# A nanobody against the helical surface of a Marinomonas Hpt domain

The surface covered by the nanobody on the Hpt domain protein of Marinomonas spartinae was largely helical. It comprised a hydrophobic patch of leucine, methionine and valine side chains and an adjoining stretch that included a glycine and an asparagine. All structures and outcomes described here were computed rather than measured, with the effect of each mutation judged from the predicted interface.

Target sequence: MSEIDQNALSSLITMLDKNMVNEVRLVFEQDCQEKMALLEFAWEQQDLATVAEICHALKSSSGNLALLSLSKDFEMLEKAARKAQTEHFPLPNNLNAIKAHVSRALNDLNVYFEQTH

Starting nanobody sequence: QVQLAESGGGLVQPGGSLRLSCSASGGTDDIIAMGWYRQAPGKQRELVASILIGGGGYTNYADSVKGRFTISRDNVEKRVYLEMNNLKPEDTAVYYCNALSPSREYWGQGTQVTVSS

This is the structural model for those sequences.
Amino acid sequence: MSEIDQNALSSLITMLDKNMVNEVRLVFEQDCQEKMALLEFAWEQQDLATVAEICHALKSSSGNLALLSLSKDFEMLEKAARKAQTEHFPLPNNLNAIKAHVSRALNDLNVYFEQTH
Amino acid sequence: QVQLAESGGGLVQPGGSLRLSCSASGGTDDIIAMGWYRQAPGKQRELVASILIGGGGYTNYADSVKGRFTISRDNVEKRVYLEMNNLKPEDTAVYYCNALSPSREYWGQGTQVTVSS
């Protein structure tokens, strides 16, 4: 299943221009790679406040490109981190699922914009 | 479930200014872009200005309004404004607020702007 909603992206391109949306995508890809590295470090340190802040930011930026499933994953991680902070229980040490999800979403975005020149 | 409410339309002389406001209420969490469309009698509805709701604040304008109209948003709410300066008779139309989510578009009921001496 594609990680992108082509109808939603087409509608966004109609409103904001294709070159502009492609620029948003490129900025997102760079920012996402940077924030995922920071997320891994914060997770290892159990810096739950920083984990929640990074997830909040990635929820928003992935939502801007209609990556709803990825945005929801970050929302759930944000909520889990905040709950763990207040209730003092550990987060799971496994980021592999969301890292794989990010990789699929970035690949699908790249394919989409290469096909639609 | 999203409801859009426009305000700020009216009658103004050529060269005058108006500020339109649109607020979104209800289930607004997945709105990714908002904007303004207009429709003059006997013409097709056309995009006037749009803004990405998430980070970045990217905007788009119709060529006919560039330099005269400015779209902006409230930093903490799903609310957008259209500042219309140096208004011309050809700007006369019903102006509709529009909001885009990944699954659907939402439309306001419209507000009349009339530019006449």
């Amino acid at each position: 299943m594609s990680e992108i909603d082509q109808n939603a992206l087409s509608s966004l391109i109609t409103m904001l221009d294709k070159n502009m949306v492609n620029e948003v995508r490129l900025v997102f890809e760079q920012d996402c790679q940077e924030k995922m590295a920071l997320l891994e470090f914060a997770w290892e340190q159990q810096d739950l406040a920083t984990v929640a802040e990074i997830c909040h930011a990635l929820k928003s930026s992935s939502g801007n490109l209609a990556l709803l499933s990825l945005s929801k994953d970050f929302e759930m991680l944000e909520k889990a981190a905040r709950k763990a902070q207040t209730e003092h229980f550990p987060l799971p040490n496994n980021l592999n699922a969301i890292k794989a999800h990010v990789s699929r979403a970035l690949n699908d975005l790249n394919v989409y914009f290469e096909q639609t020149h | 479930q999203v409801q859009l409410a426009e305000s700020g339309g009216g009658l103004v002389q050529p060269g005058g200014s108006l500020r339109l406001s649109c607020s979104a209420s209800g289930g607004t969490d997945d709105i990714i872009a908002m904007g303004w469309y207009r429709q003059a009698p006997g013409k097709q509805r056309e995009l006037v200005a749009s803004i990405l709701i998430g980070g970045g604040g990217y905007t788009n304008y119709a060529d006919s309004v560039k330099g005269r109209f400015t779209i902006s948003r409230d930093n903490v709410e799903k609310r957008v404004y259209l500042e219309m300066n140096n208004l011309k008779p050809e700007d006369t139309a019903v102006y509709y607020c529009n909001a885009l989510s990944p699954s659907r578009e939402y439309w306001g009921q419209g507000t009349q702007v009339t530019v006449s001496s």

Residues were numbered sequentially along each chain, without an antibody numbering scheme. In the starting model, the binder's Ala33, Leu47, Ser50, Asn60 and Leu100 surrounded target Met15. Binder Leu52 and Tyr58 together covered target Leu16, Met20 and Val24.

## CDR1, CDR2 and CDR3 across the helical face

The first design changed binder Ile32 to Phe in CDR1 and Pro102 to Leu in CDR3, and it underperformed the starting sequence by a wide margin in silico. Ile32 had rested against target Leu12 and Asn64, and Pro102 against target Ala66 and Leu68. The variant could not be placed reliably, so there were no new contacts to explain the loss.

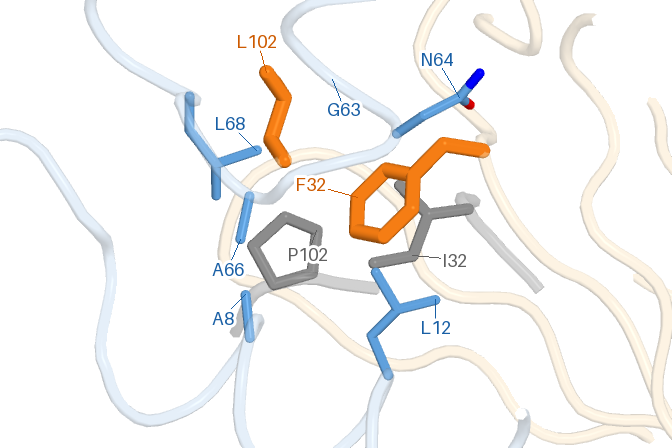
Ile32 to Phe and Pro102 to Leu near target Leu12, Asn64, Ala66 and Leu68, with old side chains gray, new ones orange and target residues blue. Throughout, dashed lines are the polar contacts of just the one model drawn; the text follows the consensus of the predictions, so the two can differ.

Ser50 to Gly in CDR2, paired with Pro102 to Leu, left predicted binding essentially unchanged and was not retained. Gly50 lost the serine's hydrogen bond to the backbone of target Met15, and binder Ala33 stopped packing against that methionine. Leu102 kept target Leu68 and exchanged Ala66 for Gly63. Either the hydrogen bond mattered little or the leucine compensated.

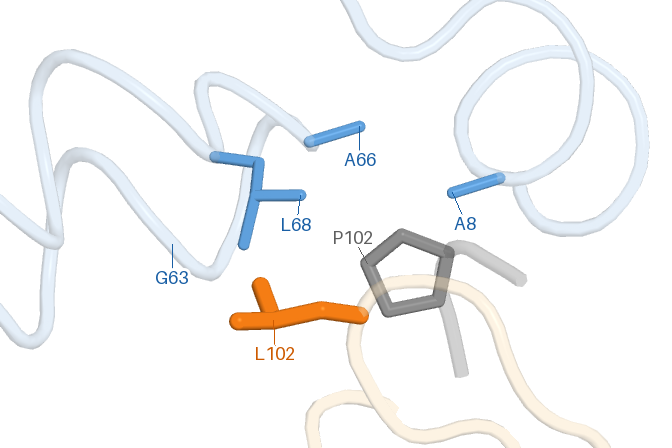
Pro102 to Leu beside target Gly63, Ala66 and Leu68.

Combining Tyr58 to Phe in CDR2 with Pro102 to Leu and Ser103 to Arg in CDR3 was predicted to weaken binding. Tyr58 had covered target Met20 and Val24, whereas Ser103 had no consistent partner. No dependable pose emerged, leaving the cause unresolved.

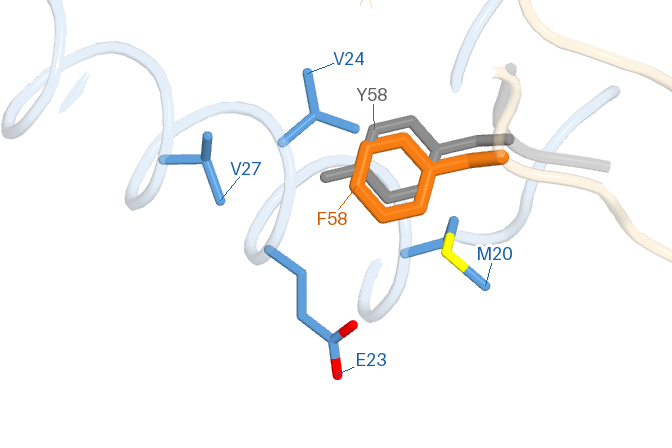
Tyr58 to Phe beside target Met20, Glu23 and Val24.

With Ile51 to Trp and Leu52 to Pro in CDR2, the modelled interaction became much weaker. Ile51 had only grazed target Leu16, while Leu52 had lain against Leu16 and Val24. The new binding geometry was uncertain, but proline may have distorted the backbone, or the bulky tryptophan may have crowded the nanobody's fold.

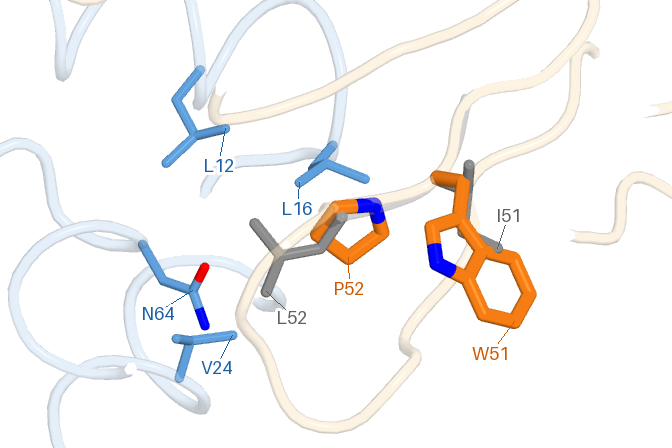
Ile51 to Trp and Leu52 to Pro, superimposed on the earlier pose, near target Leu16, Val24 and Asn64.

A design carrying Ile32 to Phe and Ser50 to Gly came out ahead of the starting sequence in the prediction and became the best design so far. Phe32 met target Leu12 and Asn64 as isoleucine had, but with a broader, aromatic side chain. Gly50 again gave up the hydrogen bond to target Met15, and binder Asn98 replaced Ala33 in packing against that residue. The ring may have filled its site better, although neither mutation was tested alone.

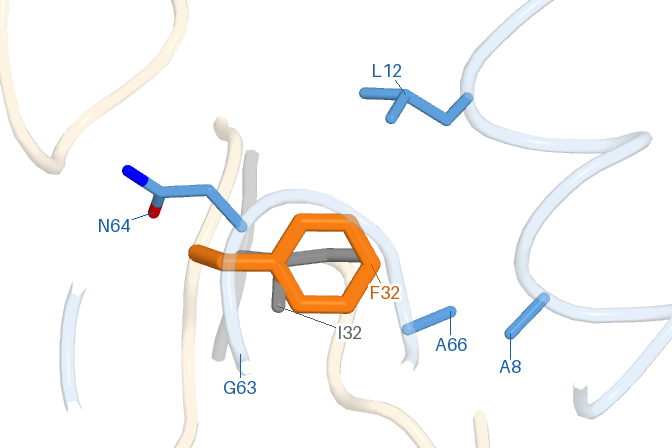
Ile32 to Phe beside target Leu12, Gly63, Asn64 and Ala66.

## CDR2 and the hydrophobic patch

Mutating Gly35 to Arg in CDR1 and Leu52 to Ala in CDR2 was predicted to diminish binding sharply relative to the best design so far. Gly35 had lain at the edge of target Met15, where a long, charged side chain would probably fit poorly. Alanine also offered less than leucine to cover target Leu16 and Val24. Without a reliable pose, both explanations remained tentative.

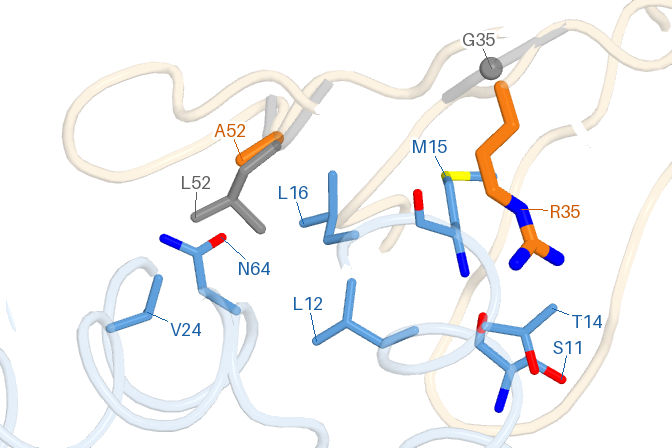
Gly35 to Arg and Leu52 to Ala, superimposed on the earlier pose, near target Met15, Leu16 and Val24.

Ile51 to Leu together with Leu52 to Trp strengthened the modelled interaction, and both were carried forward. Position 51 still only brushed target Met15 and Leu16. Trp52, however, kept the contacts with target Leu16 and Val24 and extended to Leu12 and Asn64, suggesting that the large indole spanned the patch more fully. Elsewhere, binder Tyr37 gained target Thr14, and binder Pro102 lost target Leu68.

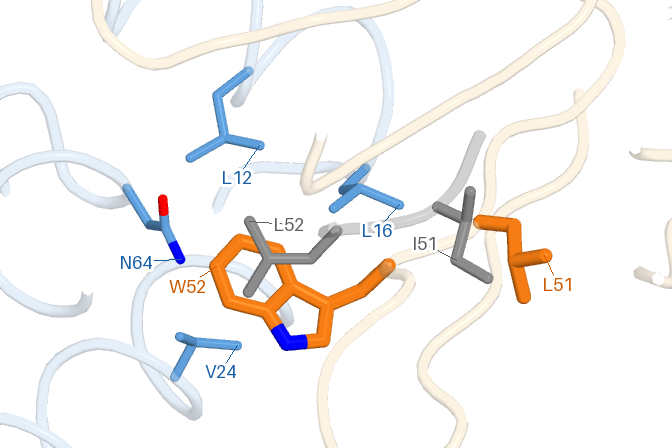
Ile51 to Leu and Leu52 to Trp with target Leu12, Leu16, Val24 and Asn64.

The design with Leu51 to Ile and Tyr58 to Asn came out behind in the prediction. Position 51 remained peripheral, while Asn58 kept target Met20 but no longer reached Val24. A short polar amide was plausibly a poorer cover for these nonpolar residues than a ring. Binder Pro102 regained target Leu68, which evidently did not make up the difference.

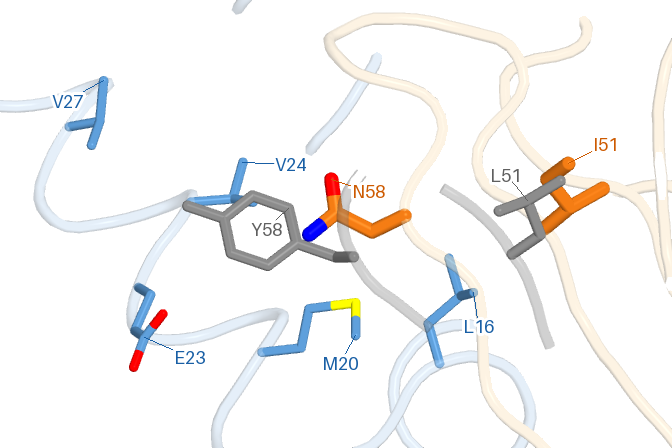
Leu51 to Ile and Tyr58 to Asn near target Leu16, Met20 and Val24.

## The loops around target Gly63 and Asn64

Gly55 to Leu in CDR2, with Pro102 to Leu and Ser103 to Arg in CDR3, was predicted to boost binding, and all three entered the best design so far. Leu55 reached target Val24, where glycine had made no lasting contact, while binder Tyr58 withdrew from that valine. Leu102 lay against target Gly63 as proline had, and position 103 still lacked a steady partner. Binder Phe32 gained target Ala66, and binder Trp52 gained target Val21 and a hydrogen bond to the Asn64 backbone. The benefit may therefore have come partly from better seating of the existing aromatic residues.

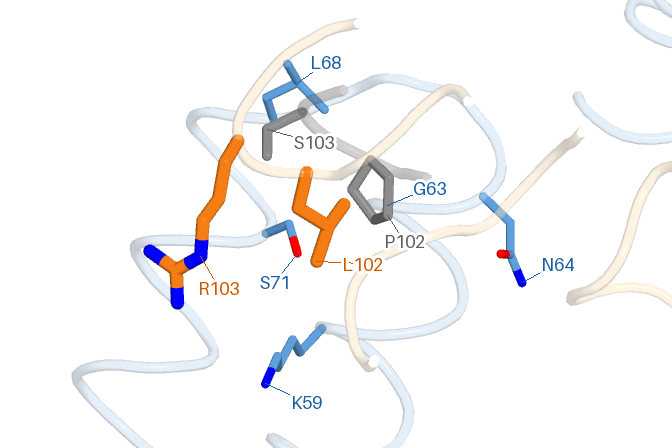
Pro102 to Leu and Ser103 to Arg near target Lys59, Gly63, Leu68 and Ser71.

Changing Leu51 to Ile and Leu102 to Ala made the modelled interaction far weaker. Ile51 only skimmed target Leu16, and Ala102 touched target Leu68 instead of Gly63. Because glycine leaves the helix backbone exposed, a longer side chain may have been needed to cover it, although an indirect effect of position 51 could not be excluded.

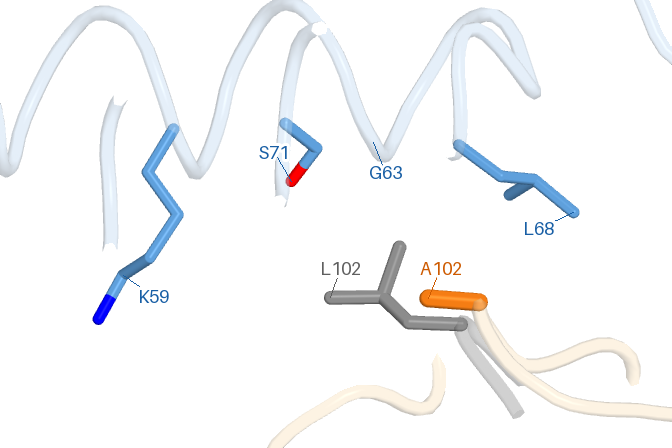
Leu102 to Ala beside target Gly63, Leu68 and Ser71.

A design bearing Leu55 to Tyr and Leu100 to Tyr greatly underperformed in silico. Leu55 had contacted target Val24, and Leu100 had nestled among target Ser11, Leu12 and Met15. The variant had no trustworthy placement, perhaps because one or both sites could not accommodate a larger, hydroxyl-bearing ring.

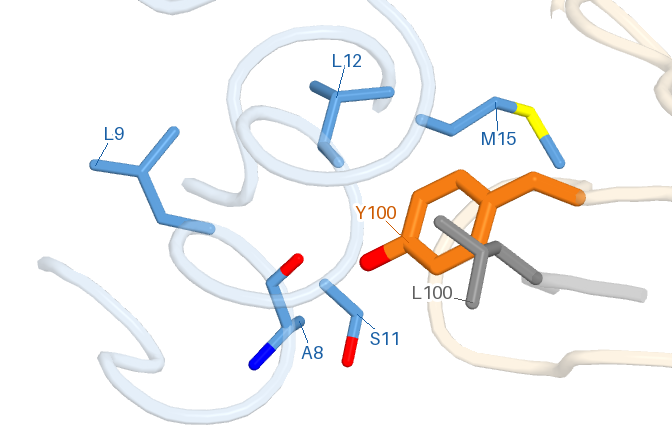
Leu100 to Tyr beside target Ser11, Leu12 and Met15.

Phe32 to Leu in CDR1 and Gly54 to Ile in CDR2 were together predicted to weaken binding severely. Phe32 had bridged target Leu12, Asn64 and Ala66, while Gly54 had just reached Asn64. The new contacts could not be established. Loss of the aromatic surface and a branched side chain in a glycine-rich turn were both plausible causes.

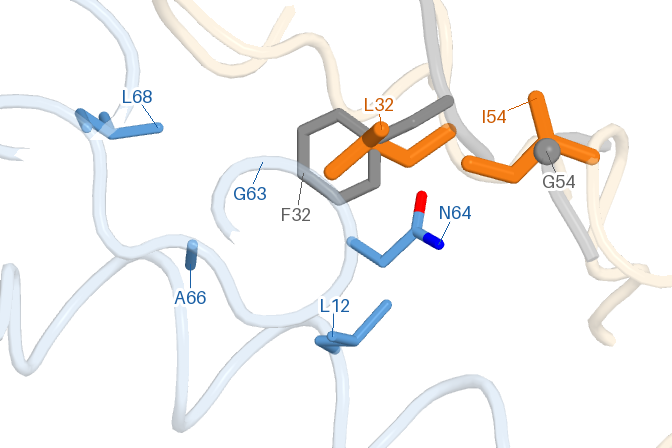
Phe32 to Leu and Gly54 to Ile near target Leu12, Asn64 and Ala66.

With Met34 to Leu in CDR1 and Leu102 to Arg in CDR3, the design fell far behind in the prediction. Position 34 stayed in marginal contact with target Met15, while Arg102 kept target Gly63 and added a hydrogen bond to Asn64. These contacts did not explain the loss, which might have reflected the cost of partly burying a charge or altered packing within the nanobody.

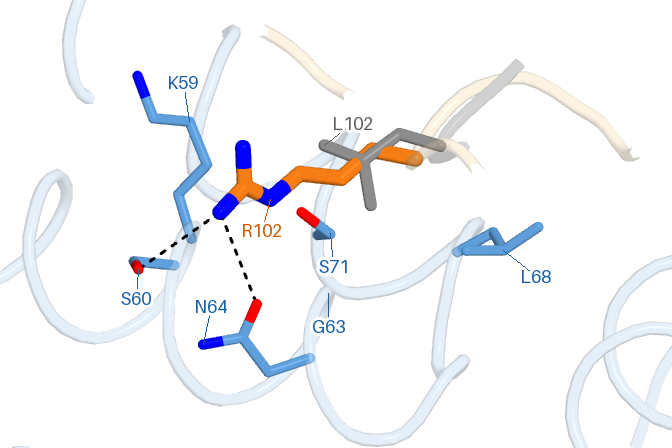
Leu102 to Arg beside target Lys59, Gly63 and Asn64.

## CDR1 and CDR2 along target Met15 to Val24

The modelled interaction became much weaker with Met34 to Trp and Gly54 to Gln. Trp34, like methionine, scarcely met target Met15, whereas Gln54 lay more fully against target Asn64 than glycine had. Binder Leu55 gained target Met20, but binder Tyr37 lost target Thr14, and binder Arg103 approached the similarly charged target Lys72. These shifts suggested a less favorable seating of the whole nanobody.

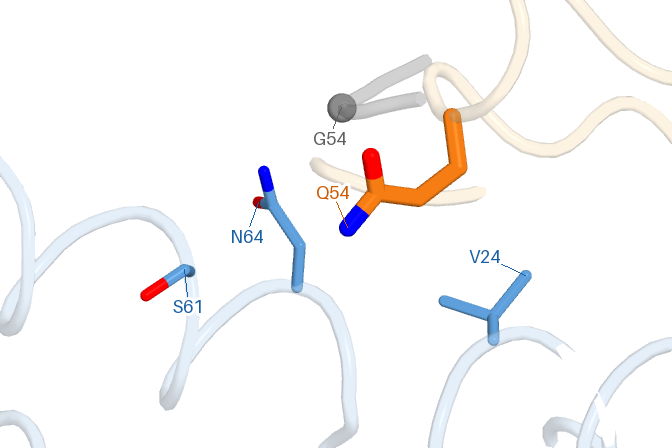
Gly54 to Gln near target Val24, Ser61 and Asn64, with the earlier binder superimposed on the new pose.

Introducing Ala33 to Leu, Gly50 to Asp and Tyr58 to Val was predicted to diminish binding greatly. All three original residues had lightly touched target Leu16, and Ala33 and Gly50 had also bordered target Met15. No convincing pose was obtained, but added bulk or a carboxylate beside these nonpolar residues may have been costly, as may removal of the ring.

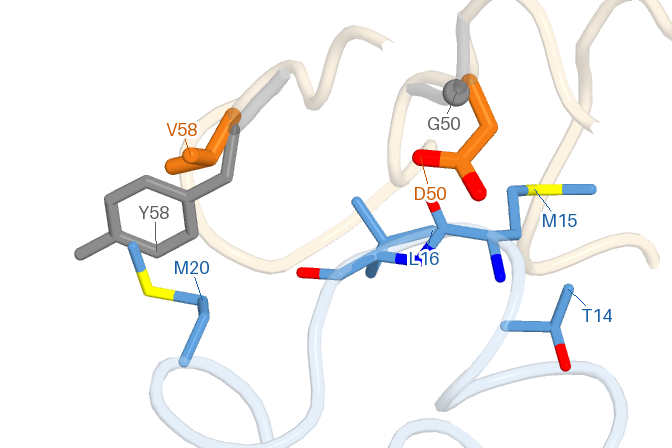
Gly50 to Asp and Tyr58 to Val, superimposed on the earlier pose, near target Met15, Leu16 and Met20.

The design with Gly56 to Pro and Tyr58 to Phe, both in CDR2, outperformed the best design so far in silico and replaced it. Tyr58 had retained only a glancing contact with target Leu16, whereas Phe58 settled on target Met20 and Val24. Position 56 had no stable contact before or after, and binder Phe32 lost target Leu12. The less polar ring may have suited the patch, and proline may have stiffened the loop, but their contributions were not separated.

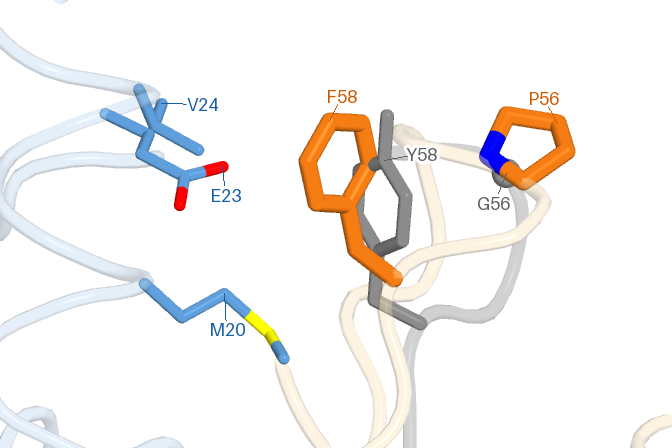
Gly56 to Pro and Tyr58 to Phe near target Met20, Glu23 and Val24.

## The complete interface

This last design was the best overall and came out far ahead of the starting nanobody in the prediction. It had acquired Phe32, Gly50, Leu51, Trp52, Leu55, Pro56, Phe58, Leu102 and Arg103.

Final nanobody sequence: QVQLAESGGGLVQPGGSLRLSCSASGGTDDIFAMGWYRQAPGKQRELVAGLWIGLPGFTNYADSVKGRFTISRDNVEKRVYLEMNNLKPEDTAVYYCNALSLRREYWGQGTQVTVSS

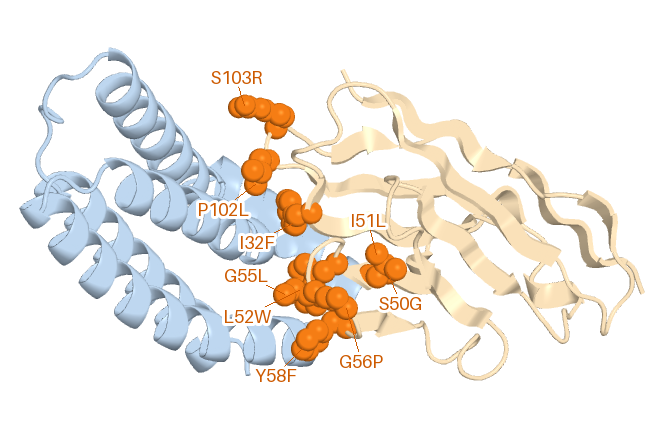
The whole final complex, with the target pale blue, the binder pale orange and side chains that differ from the start as orange spheres.

The predictions favored broad hydrophobic coverage by CDR2. Binder Trp52 spanned target Leu12, Leu16, Met20, Val21 and Val24 and hydrogen-bonded to the Asn64 backbone, supported by leucine at binder position 55 and an aromatic ring at 58. Near target Gly63, the preferred binder residues were phenylalanine at 32 and leucine at 102. Target Met15 remained enclosed by binder Leu47, Asn98 and Leu100, with binder Asn60 bonding to its backbone. At the rim, binder Asp30 formed a salt bridge with target Lys59, although its contribution was untested.

The predictions disfavored designs with alanine or proline at binder position 52, smaller residues at 58, alanine or arginine at 102, or tyrosines at 55 and 100. The same held for replacing binder Met34 or Gly54 and for adding bulk or charge at 33, 35 or 50. Because mutations were always combined, these preferences remained inferences. Overall, the models favored small, uncharged residues where the binder had to leave room for target Met15, and large nonpolar ones over the neighboring patch.